# Minibinder design against Jg23203 protein from Pararge aegeria

Target, Jg23203 protein: MSSRVEKFTQSLALVENFNNSTPALAQASHANVENLLDLIFEIGRRRIDFTEEQRRDICRLFPYAIRPIKLNIERTGCEYRTSLGASVLRKRSAIQFLIDDYGDLAVGEGWTTLNEELASQNIWETVSILDKIIDNWRDISDSDDAEPNRMIAGIPSSHTWWY

Starting binder, 64 residues: MSDEDRDALIALYKRKLDEVRDKGPTENDDEDMGDLAILKAFLFAILDEEGRAQVRAALRDFMQ

Backbone model:
């Protein structure tokens, strides 16, 4: 138990002091990426209103999330062509909420915006893979009885991958 | 922050705690502690003080 507390505390300190120069956090687990994407998705679809300081705090943490998100999306695209449906749709929406709600905010200490950071990491190639997975899933699912998570409130009409 | 929104965000953390508790200490325990720390840091950036207190309480229970 002291080992658990020690590991938790060590990890928390790394995250709380995270910046662009701390690469150890780039190895966040796939389970953690799922949890972060779920969190981002819930924030976006609920339209939770944040102060500017809270928005900056989210963006300060985003470089930590970007690198594992990209790897998670690439692994999903490479290994599971018929993907897990709603999970893929939620990931796609989470990324779009991040762009739409935070894209113009600075990440880290410089003037680089979230959009500029995403572009420098070729995230749009990763999103394209995800969009292909969604398209392929629809092609093989062809039935009107194939019901996605259409009951989730708060999905913008611009998130066309749900429809 | 509405009570409903707070509860939804806290539920994400509680679900992760339950998953780790149900699995028990395994060879992945260090990775699980890192995952819990990362999720806590994100949640503390966005929760109100009542939400942060609830996460602390849930985490304290889990570590016992």
């Amino acid at each position: 138990m002291s080992s658990r507390v020690e590991k938790f505390t060590q990890s928390l300190a790394l995250v709380e002091n995270f910046n662009n120069s701390t690469p150890a956090l780039a190895q966040a687990s796939h389970a953690n990426v799922e949890n972060l994407l779920d969190l981002i998705f819930e924030i976006g679809r609920r339209r939770i209103d944040f102060t500017e300081e809270q928005r900056r705090d989210i963006c300060r943490l985003f470089p930590y999330a970007i690198r594992p998100i990209k790897l998670n999306i690439e692994r999903t695209g490479c290994e599971y062509r018929t993907s897990l449906g709603a999970s893929v749709l939620r990931k796609r929406s989470a990324i779009q909420f991040l762009i739409d709600d935070y894209g113009d905010l600075a990440v880290g200490e410089g003037w680089t915006t979230l959009n500029e950071e995403l572009a420098s990491q070729n995230i749009w190639e990763t999103v394209s893979i995800l969009d292909k997975i969604i398209d392929n899933w629809r092609d093989i699912s062809d039935s009107d009885d194939a019901e996605p998570n259409r009951m989730i409130a708060g999905i913008p009409s611009s998130h066309t991958w749900w429809y | 922050m509405s009570d409903e929104d707070r509860d939804a965000l806290i539920a994400l953390y509680k679900r992760k705690l339950d998953e780790v508790r149900d699995k028990g200490p395994t060879e992945n325990d260090d990775e699980d502690m890192g995952d819990l720390a990362i999720l806590k840091a994100f949640l503390f950036a966005i929760l109100d003080e009542e939400g942060r207190a609830q996460v602390r309480a849930a985490l304290r229970d889990f570590m016992q």

All structures and binding effects described here were predicted by computation, and none was measured.

## D29W, D35T and I38T

The variant with D29W, D35T and I38T was far inferior to the starting design by the score. Binder Asp29 had formed a salt bridge with target Arg4, whereas tryptophan lay against Lys7. Binder Thr35 traded a hydrogen bond to target Ser29 for one to the Asn32 backbone. Binder Ile38 had nestled among target Val15, Ala28, Asn32 and Tyr64, but the smaller, polar threonine only grazed Ser29. The binder also moved, so the loss could not be assigned to one replacement.

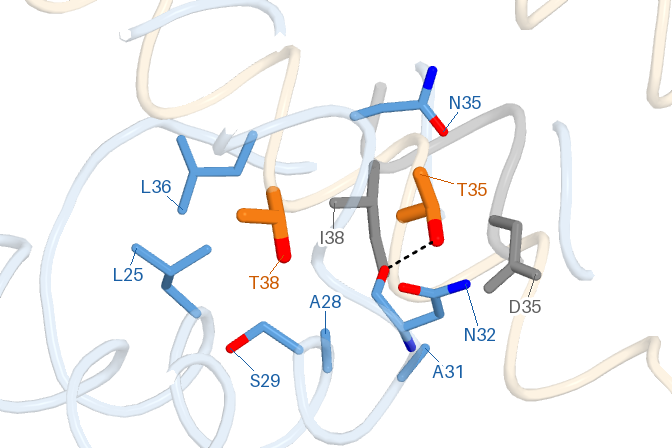
I38T and D35T near target Ala28, Ser29, Asn32 and Asn35, with old side chains in gray, new ones in orange and target residues in blue. Each close-up shows one of several predicted models, with close polar atoms joined by dashes; the description keeps to bonds found in a majority of the models.

## P25L, D30E and I38F

P25L, D30E and I38F had a strongly negative predicted effect. Binder Phe38 kept target Val15 and Asn32 and reached Leu36, but gave up Ala28 and Tyr64, perhaps because a rigid ring fitted less well than a branched chain. Binder Glu30 loosened the contact with target Lys7, while position 25 stayed peripheral.

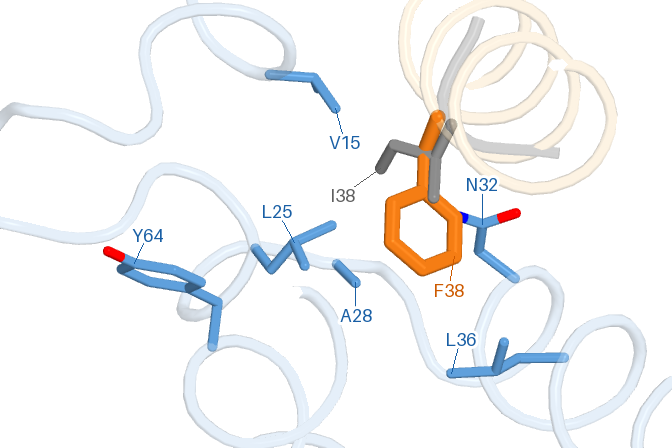
I38F among target Val15, Ala28, Asn32, Leu36 and Tyr64.

## M33I, F42Y and A45E

Combining M33I, F42Y and A45E gave a variant far inferior by the score. It could not be placed reliably, leaving only the old contacts as clues. Binder Met33 had rested against target Arg4, Lys7 and Phe8, and binder Phe42 against Leu36, Leu61 and Tyr64. Tyrosine may have brought a hydroxyl into that nonpolar patch, and Glu45 may have been repelled by target Asp57.

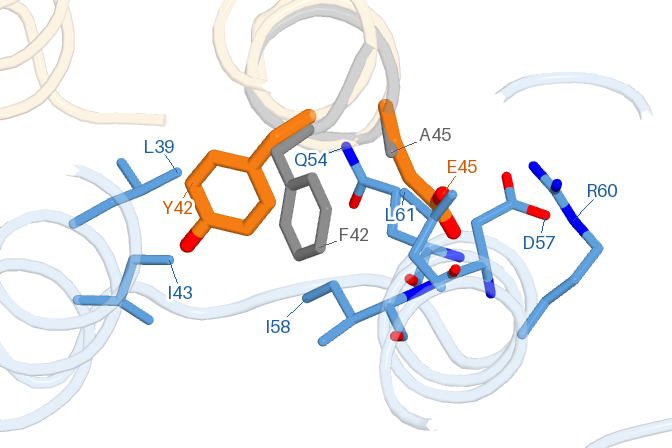
F42Y and A45E laid onto the earlier design's pose, near target Leu39, Gln54, Asp57 and Leu61.

## E4F, D5R and F42L

For E4F, D5R and F42L, the predicted effect was strongly negative. No dependable arrangement emerged. Binder Asp5 had paired with target Arg46, so arginine probably turned attraction into repulsion. Leucine also offered less surface than the binder's Phe42 ring. Binder Glu4 had been marginal to the interface.

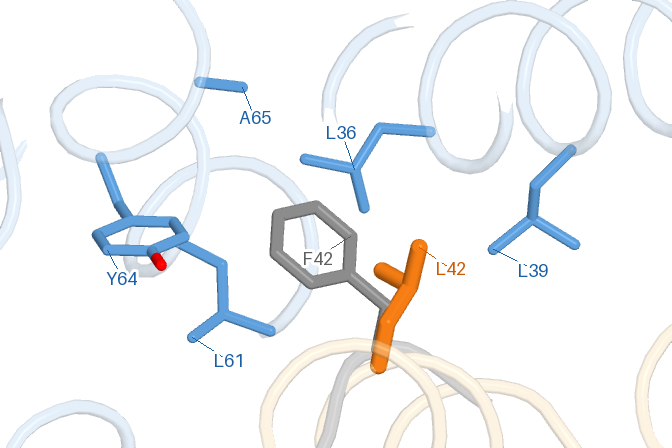
F42L laid onto the earlier design's pose, near target Leu36, Leu39, Leu61 and Tyr64.

## G34S, A37D and L47I

With G34S, A37D and L47I, the variant was inferior by the score. Binder Ala37 had sat against target Phe8, Ser11 and Leu12, a largely nonpolar surface likely to suit a charge poorly. Asp37 lay by target Leu14 instead, and the repositioned binder lost its salt bridge to Arg46. Binder Ser34 gained a backbone hydrogen bond to target Asn32, and Ile47 made no lasting contact.

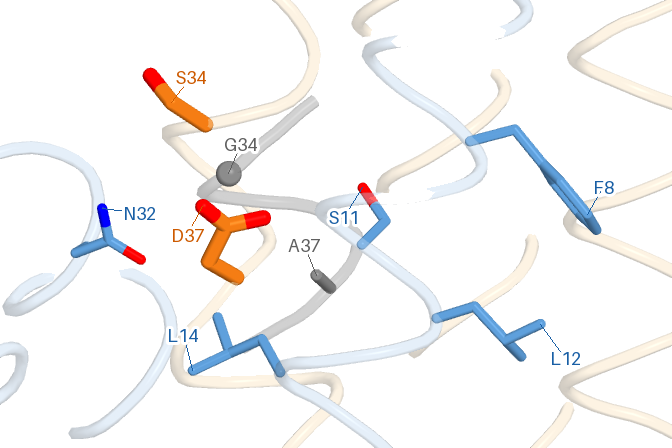
A37D and G34S with target Phe8, Ser11, Leu12, Leu14 and Asn32.

## G24S and F42W

The predicted effect of G24S and F42W was negative. Binder Trp42 kept target Leu36 but exchanged Leu61 and Tyr64 for Leu39 and Phe62. Neighbouring binder residues Lys40 and Ala41 lost target Leu12 and Val15, respectively, suggesting that the larger ring disturbed the helix's seating. Binder Ser24 had no persistent partner.

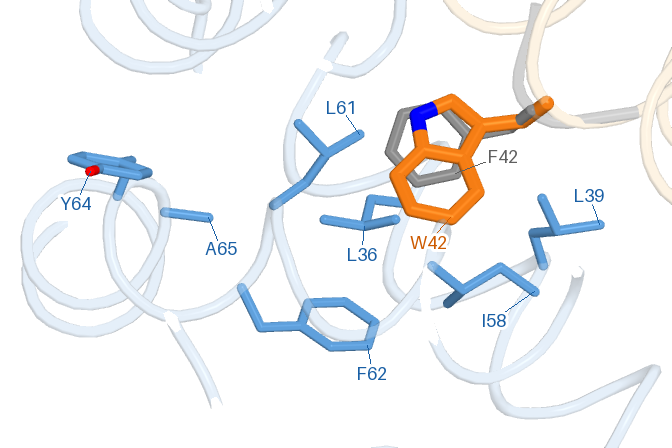
F42W among target Leu36, Leu39, Leu61, Phe62 and Tyr64.

## M1S and I38Q

M1S with I38Q proved far inferior by the score. The modelled placement was too uncertain to interpret. Binder Met1 had only brushed target Ile48 and Phe50, so the likelier cause was a polar amide at binder position 38, facing target Val15 and Tyr64.

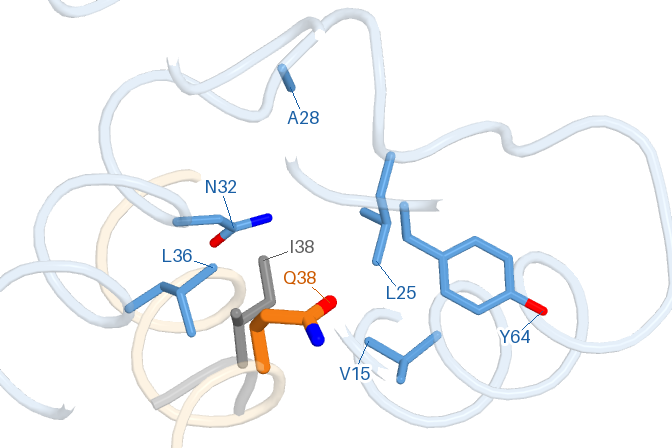
I38Q with target Val15, Ala28, Asn32 and Tyr64.

## K16L, M33Q and I46K

Together, K16L, M33Q and I46K had a large negative predicted effect. The complex was not convincingly resolved. Binder Ile46 had occupied a hydrophobic pocket of target Leu39, Ile43, Phe50 and Ile58, where burying a lysine charge would probably be costly. Gln33 also made the binder more polar opposite target Phe8, while Lys16 had contributed little contact.

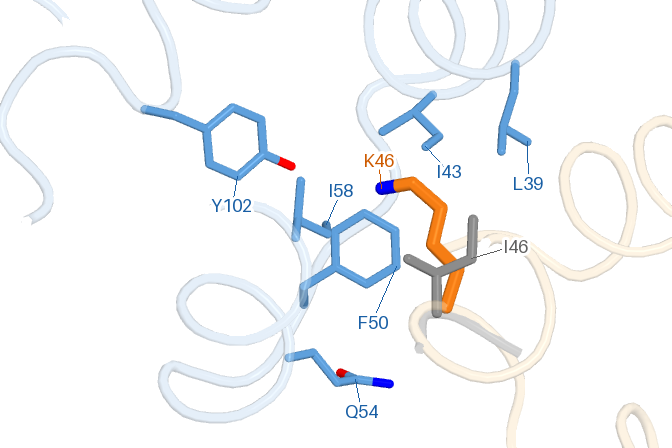
I46K laid onto the earlier design's pose, near target Leu39, Ile43, Phe50 and Ile58.

## L12R, V20Q and I46M

By the score, L12R, V20Q and I46M made a far inferior variant. Its binding mode remained uncertain. Binder Leu12 had covered target Asp38 and Leu39, and although arginine might pair with the acid, it could have sacrificed the nonpolar contact. Met46 kept the binder hydrophobic there but was more flexible than isoleucine. Binder Val20 had scarcely met the target.

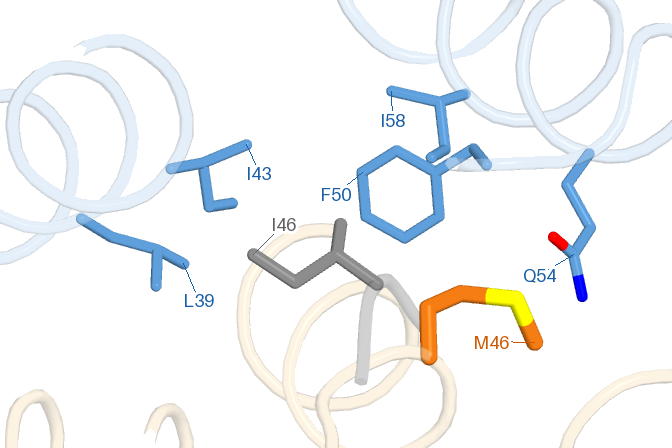
I46M with target Leu39, Ile43, Phe50 and Ile58.

## G24V, D30Y and D35H

G24V, D30Y and D35H were strongly negative in predicted effect. Binder Tyr30 still met target Lys7 but lacked a complementary charge, and Val24 found no stable partner. Binder His35 hydrogen-bonded to the target's Asn32 backbone in place of Ser29. Meanwhile binder Ile38 lost target Val15 and Asn32, which may have mattered more than the local changes.

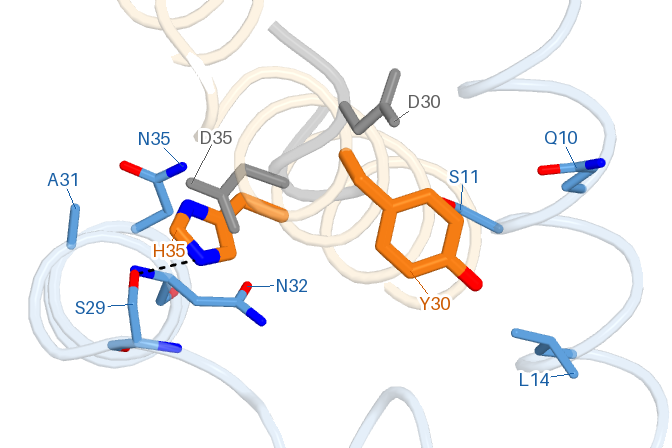
D35H and D30Y with target Ser11, Ser29, Ala31, Asn32 and Asn35.

## V20T and E31K

The V20T and E31K variant was inferior by the score. Binder Glu31 had hydrogen-bonded to target Ser29, which lysine hardly reached. Binder position 20 remained at the fringe near target Arg4, making the charge reversal the more plausible cause.

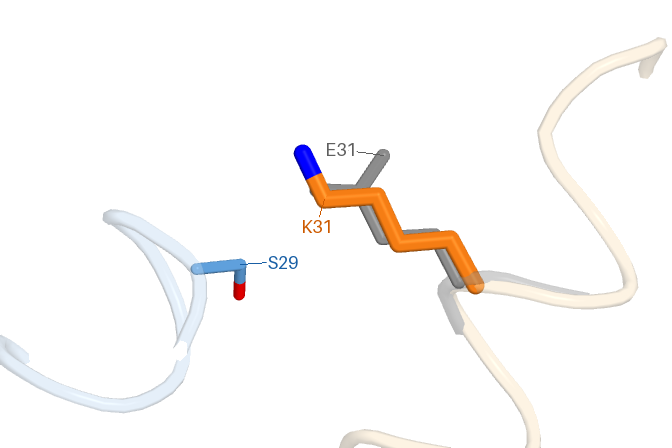
E31K beside target Ser29.

## D30V, L43D and F62L

Introducing D30V, L43D and F62L had a sharply negative predicted effect. No trustworthy complex was obtained. Binder Leu43 had leaned on target Leu39, a poor neighbour for aspartate, and Val30 removed an acid beside target Lys7. Either could have hurt, whereas binder Phe62 had only skimmed target Arg4.

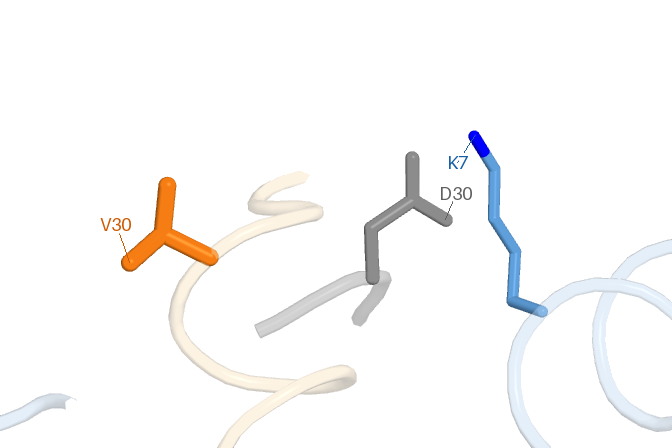
D30V laid onto the earlier design's pose, beside target Lys7.

## D29N and M33R

D29N and M33R left the variant far inferior by the score. Binder Asn29 lost the salt bridge to target Arg4. Binder Arg33 left target Arg4, Lys7 and Phe8 for Phe18, and the binder settled differently, with its Arg52 close to target Arg4. Removing an acid and adding a base probably suited this positively charged patch poorly.

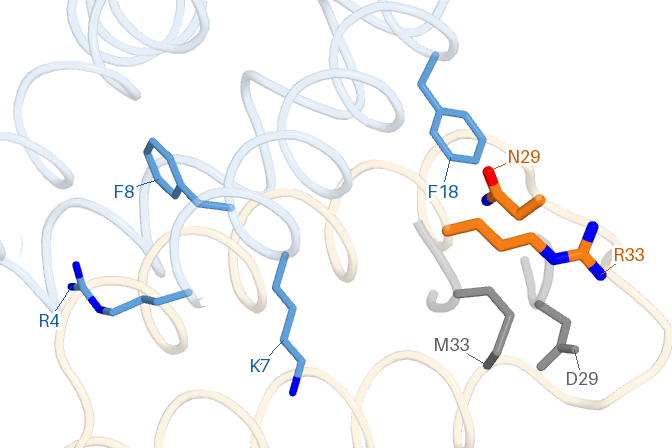
M33R and D29N with target Arg4, Lys7, Phe8 and Phe18.

## A8Q, L9I and E31K

The predicted effect of A8Q, L9I and E31K was markedly negative. Binder Gln8 added a hydrogen bond to target Arg46, and position 9 moved from target Ile48 to Leu39. Binder Lys31 touched target Ser29 without hydrogen bonding, and binder Ile38 lost target Val15. These modest changes did not clearly explain so large a drop.

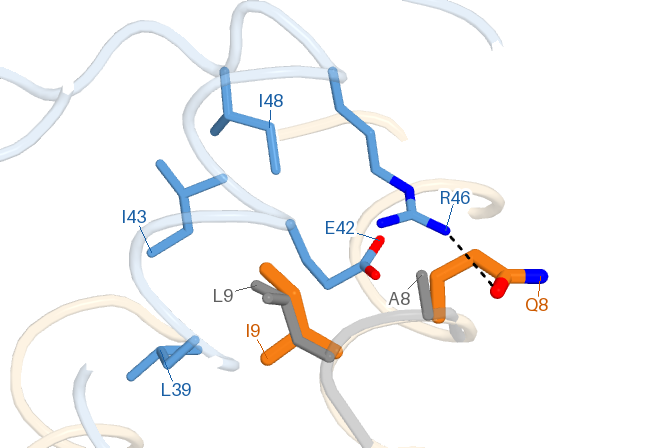
L9I and A8Q with target Leu39, Ile43, Arg46 and Ile48.

## D35H, L43M and I46V

D35H, L43M and I46V were roughly neutral in predicted effect, and the starting design remained the incumbent. Binder Met43 preserved the contact with target Leu39. The shorter Val46 kept target Phe50 and Ile58 but lost Leu39 and Ile43. Binder His35 again bonded to the target's Asn32 backbone, so histidine alone was unlikely to explain the earlier drop.

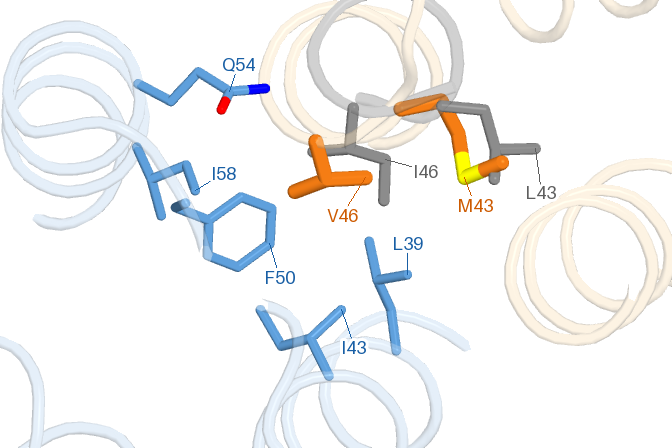
I46V and L43M with target Leu39, Ile43, Phe50 and Ile58.

## G34L and L59A

The variant with G34L and L59A was superior by the score and became the incumbent. Binder Gly34 had scarcely reached target Ser11, whereas leucine lay against Ser11, Ala28 and Ala31 and made a backbone hydrogen bond to Ser11. It probably filled vacant space, and leucine also favors a helix more than glycine does. Binder Ala59 still touched target Phe8, and binder Lys16 gained contacts with target Asn35 and Asp38. Neither replacement was tested alone.

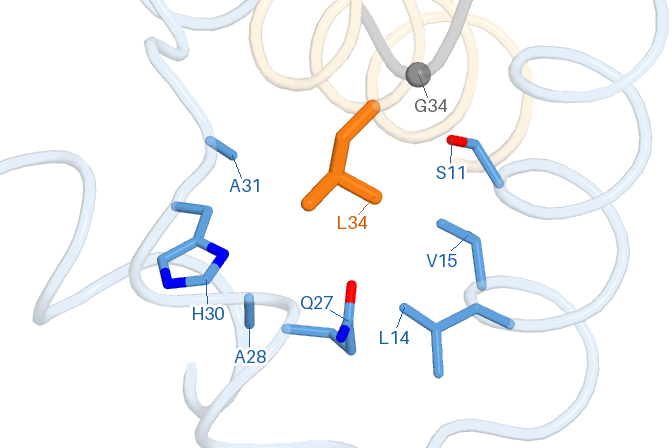
G34L among target Ser11, Val15, Ala28 and Ala31.

## D35E, I38L and A45I

Added to the new incumbent, D35E, I38L and A45I had a positive predicted effect and were carried forward. Binder Asp35 had by then bonded to target Asn35. The longer glutamate hydrogen-bonded to the backbone of target Glu34, Asn35 and Leu36, plausibly capping the start of that helix.

Binder Ile38 had become only loosely engaged, while leucine fitted against target Val15, Leu36 and Ala65. Binder Ala45 had touched target Asp57, and isoleucine extended this to Phe8, Gln54, Ile58 and Leu61, with a backbone hydrogen bond to Gln54. Binder Arg15 also took over from Lys16 in bonding to target Asn35 and Asp38. Fuller nonpolar packing and the backbone bonds probably shared the credit.

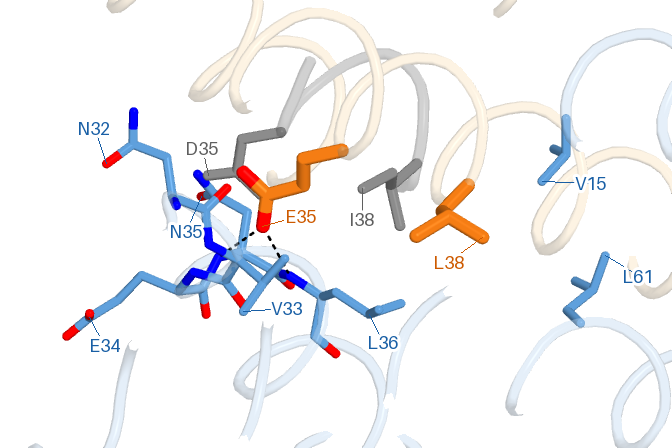
D35E and I38L with target Val15, Asn32, Glu34, Asn35 and Leu36.

## E35L and A41Y

Against that incumbent, E35L and A41Y were far inferior by the score. The variant had no credible docked position. Leucine at binder position 35 could not reproduce glutamate's side-chain hydrogen bonds to the target backbone. Binder Ala41 had sat against target Ser11 and Leu61, where tyrosine may have been too bulky.

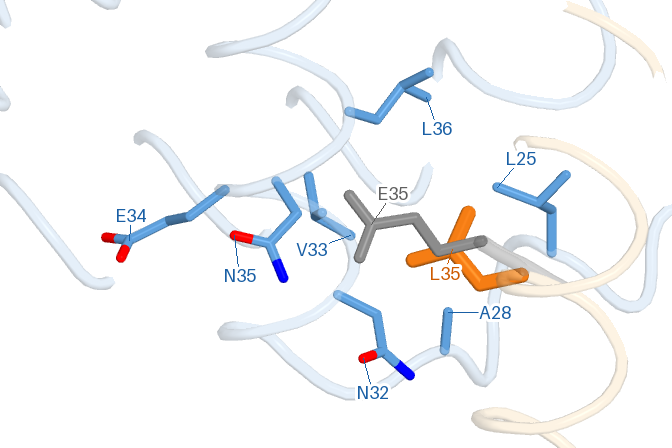
E35L with target Asn32, Val33, Glu34, Asn35 and Leu36.

## The resulting design

The best design carried G34L, D35E, I38L, A45I and L59A. It was far superior to the start by the score, with a confidently predicted interface.

Final binder: MSDEDRDALIALYKRKLDEVRDKGPTENDDEDMLELALLKAFLFIILDEEGRAQVRAAARDFMQ

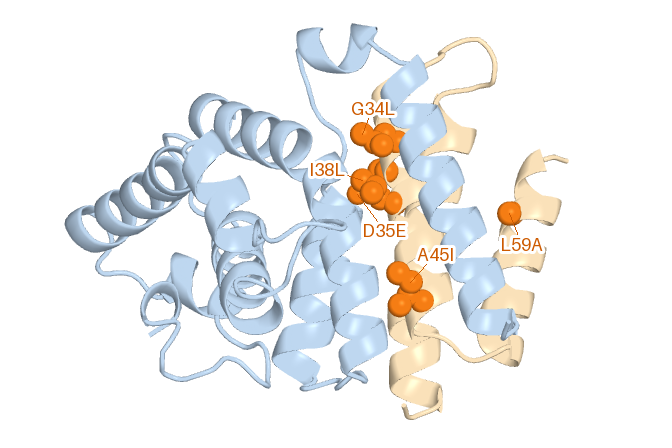
The whole final complex, with the target pale blue, the binder pale orange and side chains that differ from the start as orange spheres.

## What the predictions favored

The predictions favored a hydrophobic face on the binder's second helix, though the grouped replacements leave individual contributions inferred. Binder Phe42 sat at its centre, among target Leu36, Leu39, Ile43, Ile58, Leu61 and Phe62. Branched aliphatic side chains suited the surrounding positions: Leu38 by target Val15 and Leu36, Ile45 by Phe8 and Leu61, and Ile46 by Phe50 and Ile58, where valine also appeared tolerable. Binder Met33 and Leu34 finished against target Phe18, and Leu9 and Leu12 on the first helix covered target Leu39.

Around this core, the predictions favored binder Glu35 bonding to the backbone of target residues 34 to 36, binder Asp5 paired with target Arg46, and binder Arg15 paired with target Asp38. They argued against polar or charged side chains at binder positions 37, 38, 43 and 46, a ring at 38, bulk at 41, replacing Phe42, leucine at 35, and positive charge at 5, 31 or 33.